A tryptophan on one helix of the target, a HAD hydrolase-like protein from an unclassified Caulobacter, marks a site that also takes in nonpolar helical surface and several charged residues. The binder is a nanobody, numbered here sequentially rather than by an antibody scheme.

Target: MTYKLVIFDFDGTLADSFPWFLSVMNQVAEECGLRTIADHELEELRHMSARQIIKRQRVAPWKLPRAAMRLHELMAADAEQIRPFPGVADLLDQLSDAGLRIALVTSNSEANARLILGEAACTRIEHFDCGASVFGKAPKFRKTMKRLGATPAQTLCVGDELRDLDAARKARAAFGAVGWGYTHPDALQAGKPTHYFPTMDDLGQLLLAAPESRRAQG

Starting nanobody: QVKLEESGGGLVQAGRSLRLSCAASEHISSNNLMGWFRQAPGKERESVAVIFLDTGSTSYADSVKGRFTISRDNAKKTLYLQMNSLKPEDTAVYYCAAIDLDRYLRLSWGQGTQVTVSS

Co-folded model of the target and the binder:
Amino acid sequence: MTYKLVIFDFDGTLADSFPWFLSVMNQVAEECGLRTIADHELEELRHMSARQIIKRQRVAPWKLPRAAMRLHELMAADAEQIRPFPGVADLLDQLSDAGLRIALVTSNSEANARLILGEAACTRIEHFDCGASVFGKAPKFRKTMKRLGATPAQTLCVGDELRDLDAARKARAAFGAVGWGYTHPDALQAGKPTHYFPTMDDLGQLLLAAPESRRAQG
Amino acid sequence: QVKLEESGGGLVQAGRSLRLSCAASEHISSNNLMGWFRQAPGKERESVAVIFLDTGSTSYADSVKGRFTISRDNAKKTLYLQMNSLKPEDTAVYYCAAIDLDRYLRLSWGQGTQVTVSS
């Protein structure tokens, strides 16, 4: 039982977007008349969904569209400042050379994803389903599996948020939660992902290992 | 990809009504905020009316309160904006938008529909 297709999330999984978000979040909050977030609150927020954060911060629904437009503008202006996590290019090379098919499914734009990953890494990704469409990933996972000829049992979706886990579950694919992104590791593991990867090396070891070796040890 | 397609725009006399529709090409998650925005010539796009898809809670810009009503039909995947007592200053391109309530508040726009209100 070996995965044939890996579908990656982008922000918080391949791209180290969280430092950028931290650098702008209070600026956007101030501009929109929203409550700012103090440094000591950040650990608690990593356990929460975006809806829980909106409720906690008592954000008037009226103000969310302006904040959304402003974050969109800042991401477009600042995309060159965002870097892939260390080791991403090497990981993508190793997975591709081992015969795995690689796709990227993200709400971020394809332009930003390509700019941040760089030309060489992008040559290893066979399918991009990117863009401002923000309505659930399960249909995108199903479309990607069909396009790249993989069953759900052959597919691993990899991400750093419980929403990605929920989407993979709806698509009947396995989910690998990564511990280096935004969501607190405790919250990720409480969601009972198929796999939990504390580091990128752990992810690589699972995907590149011979299936008999992996099963004999488990 | 999800597409948001607006319809129902046109030329209308001041004081009259118009109903805009926004059809989604795919199911939209209940974890979204949807709304209508407008952009008059030479101005920035502004929010007009919003609705939370999970609760049905709505909110309006002060300039349209009492005149405009946002609603939805989940079975038809359609969002509506009923615009009553139209004024020349309501002249704008009207956009349907969906905002995913993730950490980055990612949004999708429709292509827009022109509303022109003559005096």

Initially, the binder's framework and CDR2 meet that tryptophan, Trp62, while CDR3 reaches target Asp11, Glu161 and Arg163. Every structure and effect below is computed, not measured. Each design modifies the parent, the best design so far.

## Design 1: A98P/Y104S

Predicted binding by the A98P/Y104S variant trails the parent's. Binder Tyr104 lies against target Asp11, Trp20 and Phe21, whereas serine only grazes target Ser107. Pro98 adds packing on target Val134, so the missing ring is the likelier cause.

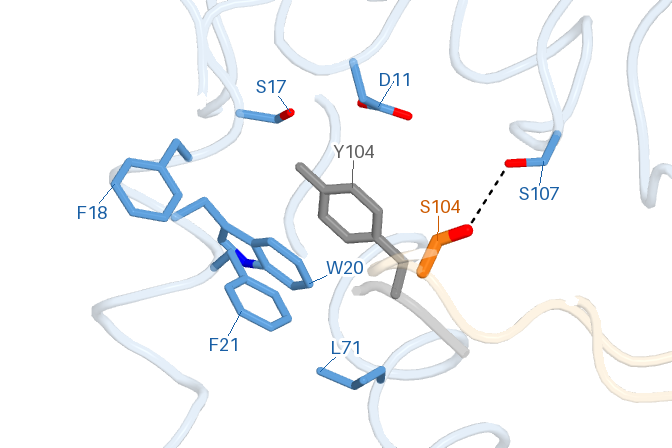
Y104S, with the old side chain gray, the new one orange and target residues, including Asp11, Trp20 and Phe21, blue. Dashes in these pictures mark polar contacts in a single prediction; the text follows the consensus of the predictions, so the two can differ.

## Design 2: S59I/L107Q

The binder bearing S59I/L107Q is predicted to underperform the parent. Ile59 keeps target Trp62 and adds Pro61. Gln107 hydrogen-bonds to the backbone of target Ala68 but loses leucine's contact with Met69. Either substitution could be responsible.

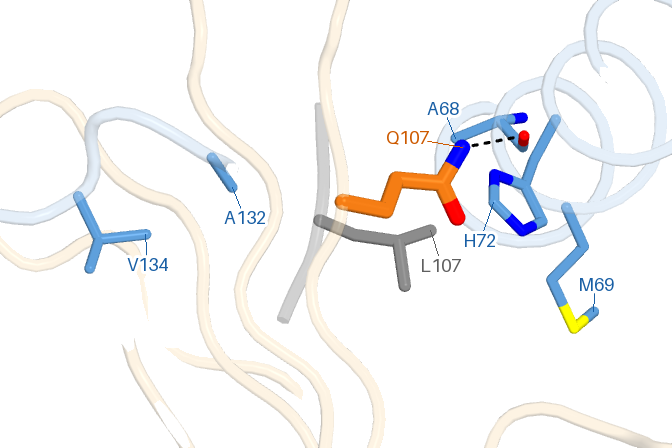
L107Q beside target Ala68, Met69 and His72.

## Design 3: R103N

The binder with R103N should bind less avidly than the parent. In CDR3, Arg103 forms a salt bridge with target Glu161 and rests on Tyr182. Asparagine instead meets target Ser107 and Arg163, and probably lacks the reach and charge to replace it.

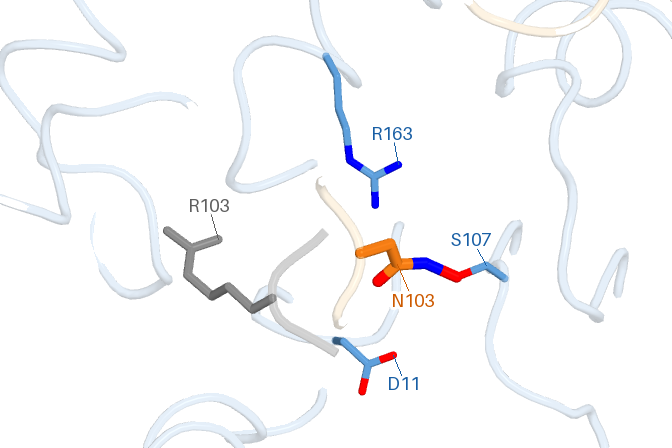
R103N near target Asp11, Ser107 and Arg163, with the old binder overlaid on the new pose.

## Design 4: L107A

Modelled binding by the L107A variant surpasses the parent's. Alanine gives up leucine's packing on target Ala68 and Met69, but binder Arg45 gains a salt bridge to target Glu73, and CDR1 makes new contacts with target Ser133 and Phe135. A smaller side chain may let the surrounding surfaces settle together. L107A is carried forward.

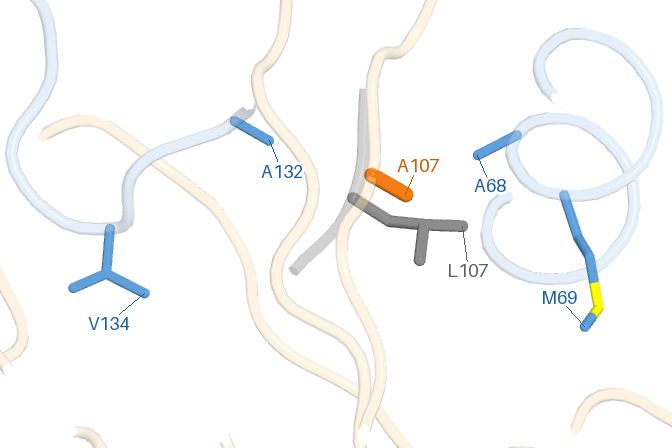
L107A among target Ala68, Met69, Ala132 and Val134.

## Design 5: L105G/R106N

The binder bearing L105G/R106N is predicted to fall far short of the parent. Glycine largely removes Leu105's packing against target Ala68 and Leu71. Asn106 hydrogen-bonds to target Ser107 but forfeits arginine's salt bridge with Asp11. Both losses plausibly matter.

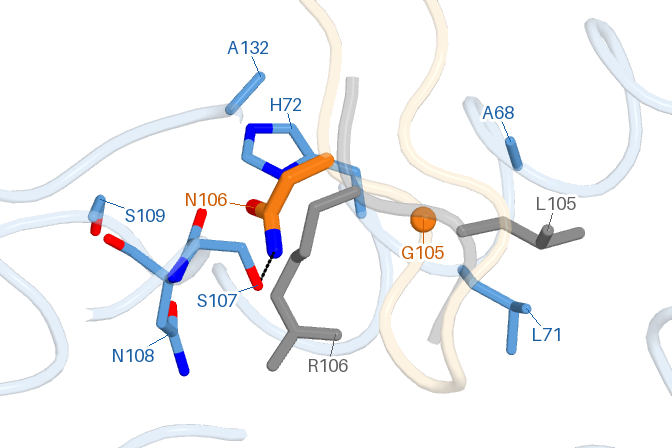
L105G/R106N with target Ala68, Leu71, Ser107 and Asn108.

## Design 6: L101E/R103N

The binder with L101E/R103N should bind far less avidly than the parent. The parent's Leu101 backbone bonds to target Arg163, and its Arg103 pairs with target Asp160 and Glu161. A more negative loop may suit these acids poorly, but the variant's placement is too uncertain to assign contacts.

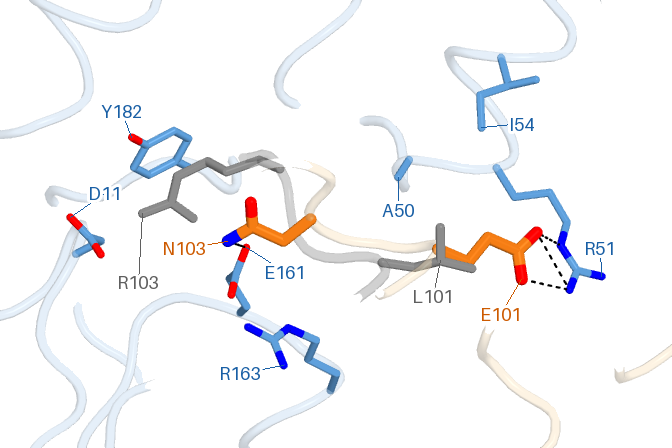
L101E/R103N with target Arg51, Glu161 and Arg163.

## Design 7: N32S/D102M

Computed binding by the N32S/D102M variant lags far behind the parent's. In CDR1, serine loses Asn32's hold on target Ser133 and Val134. In CDR3, Asp102 hydrogen-bonds to target Ser107 and lies against Arg163, while methionine merely brushes Ser49 and Ala50. Each position loses a polar contact, and their effects cannot be separated.

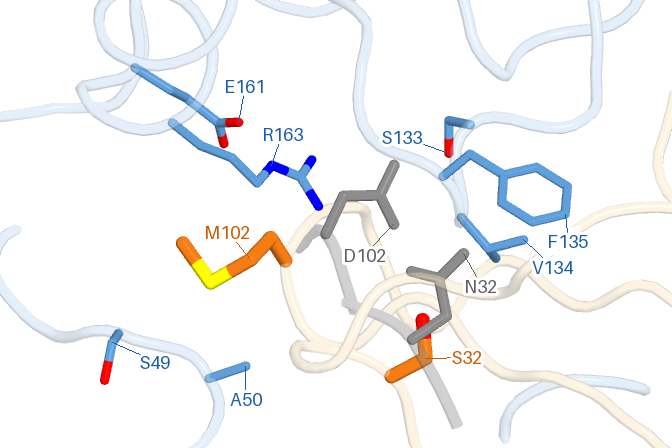
N32S/D102M with target Ser49, Ala50, Ser133 and Arg163.

## Design 8: L33M/L53R

The binder bearing L33M/L53R is expected to perform like the parent, which stays in place. Met33 covers target Leu64 as leucine does, a conservative exchange. Binder Leu53 only skims target Val134, so little seems lost when arginine finds no lasting partner.

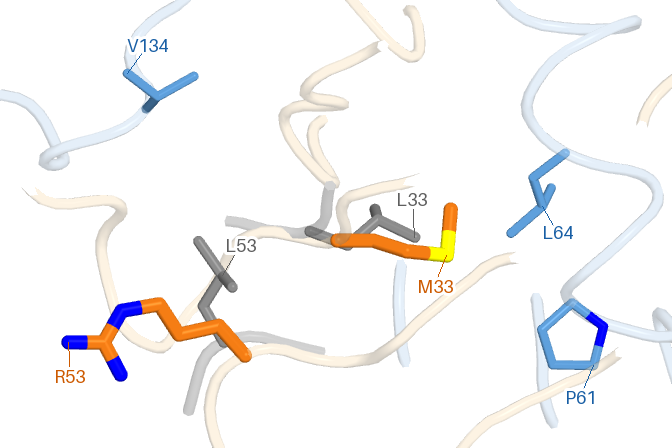
L33M/L53R with target Pro61, Leu64 and Val134.

## Design 9: N31P/V50T

The binder with N31P/V50T should bind much less avidly than the parent. In CDR2, Val50 nestles against target Pro61, Trp62 and Pro65, a nonpolar patch that the similarly sized but polar threonine hardly engages. Binder position 31 makes little contact either way, though proline could distort CDR1.

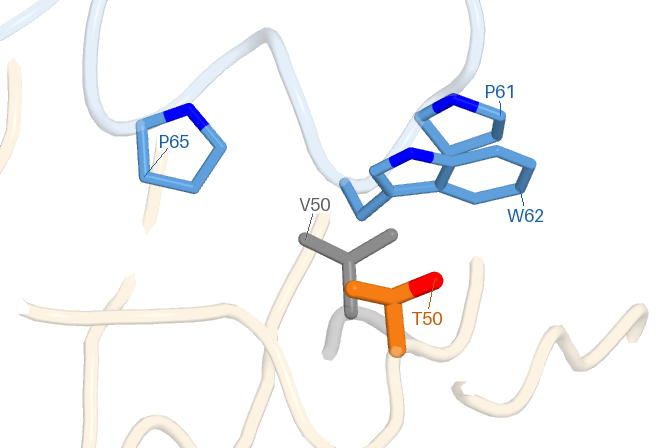
V50T facing target Pro61, Trp62 and Pro65.

## Design 10: F52W/R103W

Predicted binding by the F52W/R103W variant falls below the parent's. Trp52 adds target Ile54 and Leu64, and Trp103 reaches target Phe18 and Phe21. Arginine's salt bridges to target Asp160 and Glu161 disappear, however, and the extra packing may not repay them.

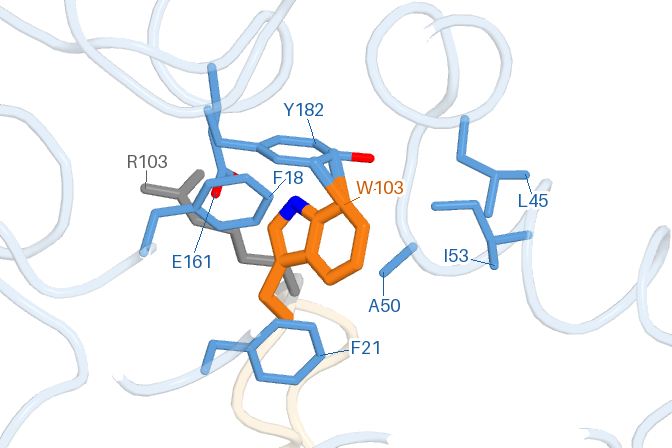
R103W among target Phe18, Phe21, Glu161 and Tyr182.

## Design 11: L101N

The binder bearing L101N is expected to underperform the parent. Both residues hydrogen-bond through their backbone to target Arg163, so the contacts do not explain the decline.

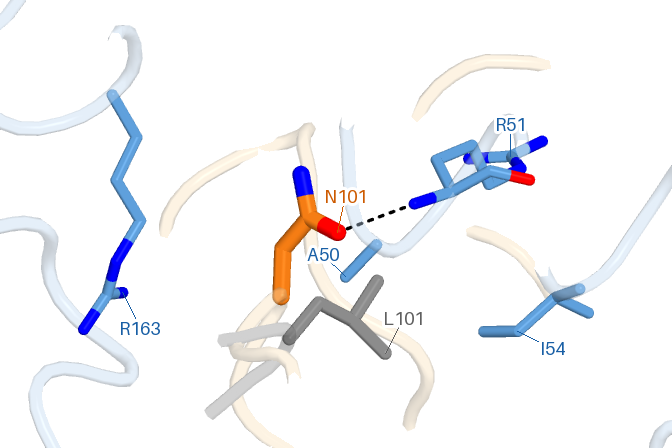
L101N near target Arg51, Ile54 and Arg163.

## Design 12: D54N/S59A

The binder with D54N/S59A should hold the target less tightly than the parent does. Neutral Asn54 loses the salt bridge to target Arg51, while Ala59 loses serine's packing and its hydrogen bond to the target's Trp62 backbone. Either CDR2 loss could account for this.

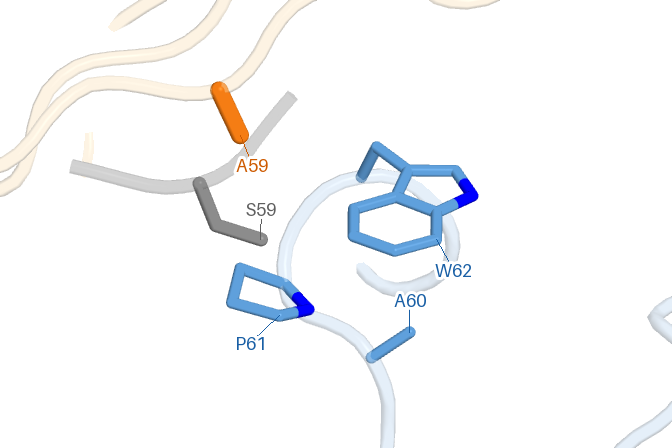
S59A beside target Ala60, Pro61 and Trp62.

## Design 13: L53V/S108E

Computed binding by the L53V/S108E variant exceeds the parent's. Ser108 scarcely reaches target Ala132, whereas the longer glutamate packs against Val134, suggesting a benefit from reach more than charge. Binder Lys3 and Ile28 also gain contacts on that target loop. Val53 has no stable partner, though a contribution cannot be excluded. Both substitutions are carried forward.

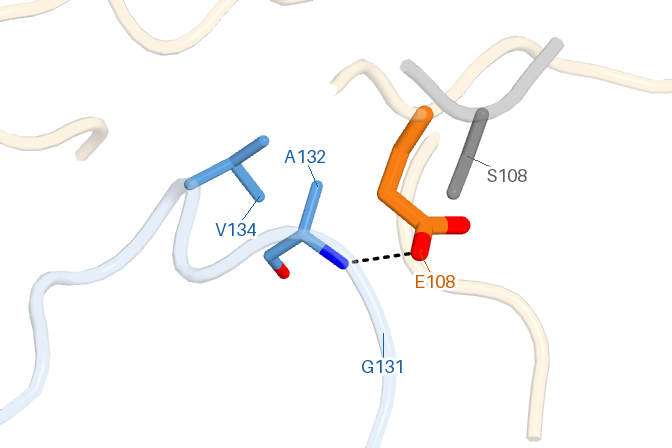
S108E beside target Gly131, Ala132 and Val134.

## Design 14: S59K

The binder bearing S59K is predicted to fare worse than its new parent. Lysine still lies against target Pro61 and Trp62 but lacks serine's hydrogen bond to the Trp62 backbone, suggesting that a small hydroxyl fits better here.

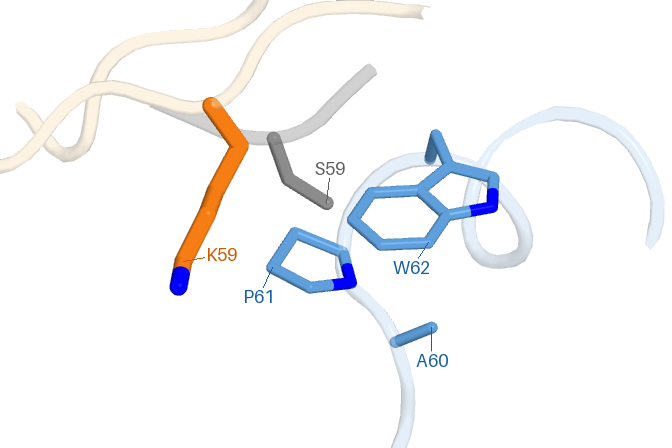
S59K beside target Ala60, Pro61 and Trp62.

## Design 15: D102Y/Y104R

The binder with D102Y/Y104R should bind far less avidly than the parent. Tyr102 keeps target Arg163 and adds Glu161. Arg104 abandons target Trp20 and Phe21 and pairs with Glu161, which loses its bridge to binder Arg103. Lost aromatic packing and competition between the arginines are plausible causes.

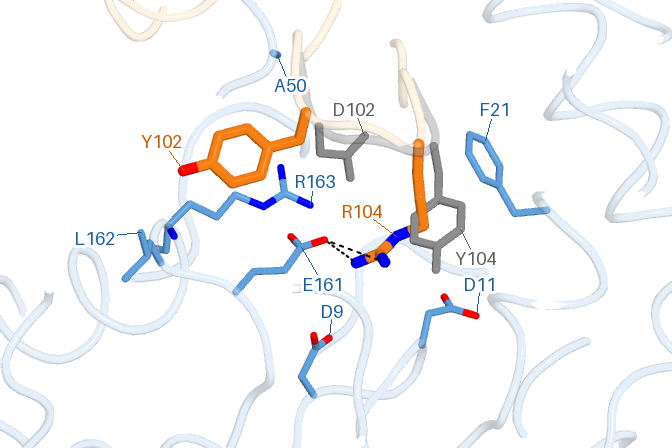
D102Y/Y104R with target Asp11, Phe21, Glu161 and Arg163.

## What the predictions favor

The best design overall is Design 13, carrying L53V/L107A/S108E. Its interface is confidently modelled, and its predicted binding is far better than the starting nanobody's.

Final nanobody: QVKLEESGGGLVQAGRSLRLSCAASEHISSNNLMGWFRQAPGKERESVAVIFVDTGSTSYADSVKGRFTISRDNAKKTLYLQMNSLKPEDTAVYYCAAIDLDRYLRAEWGQGTQVTVSS

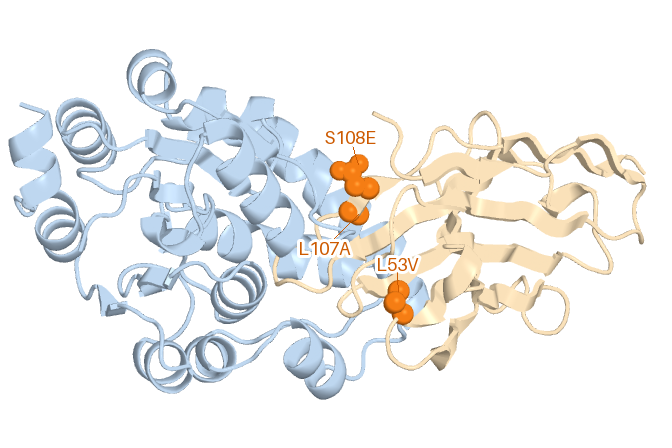
The final complex, target pale blue and binder pale orange, with side chains that differ from the start as orange spheres.

The predictions favor a CDR3 that mixes charge with packing: arginines at 103 and 106 for target Glu161 and Asp11, an aromatic ring at 104 for target Trp20 and Phe21, and leucines at 101 and 105. Binder position 107 does better small, while a longer side chain at 108 can reach target Val134.

In CDR2, they favor nonpolar Val50 and hydrogen-bonding Ser59 around target Trp62, with Asp54 opposite target Arg51. Only binder positions 59, 101, 103 and 107 are tested alone, so the other preferences are inferred from pairs. The changes to avoid appear to be removing salt bridges, stripping side chains from nonpolar patches, and adding bulk at the expense of a well-placed polar bond.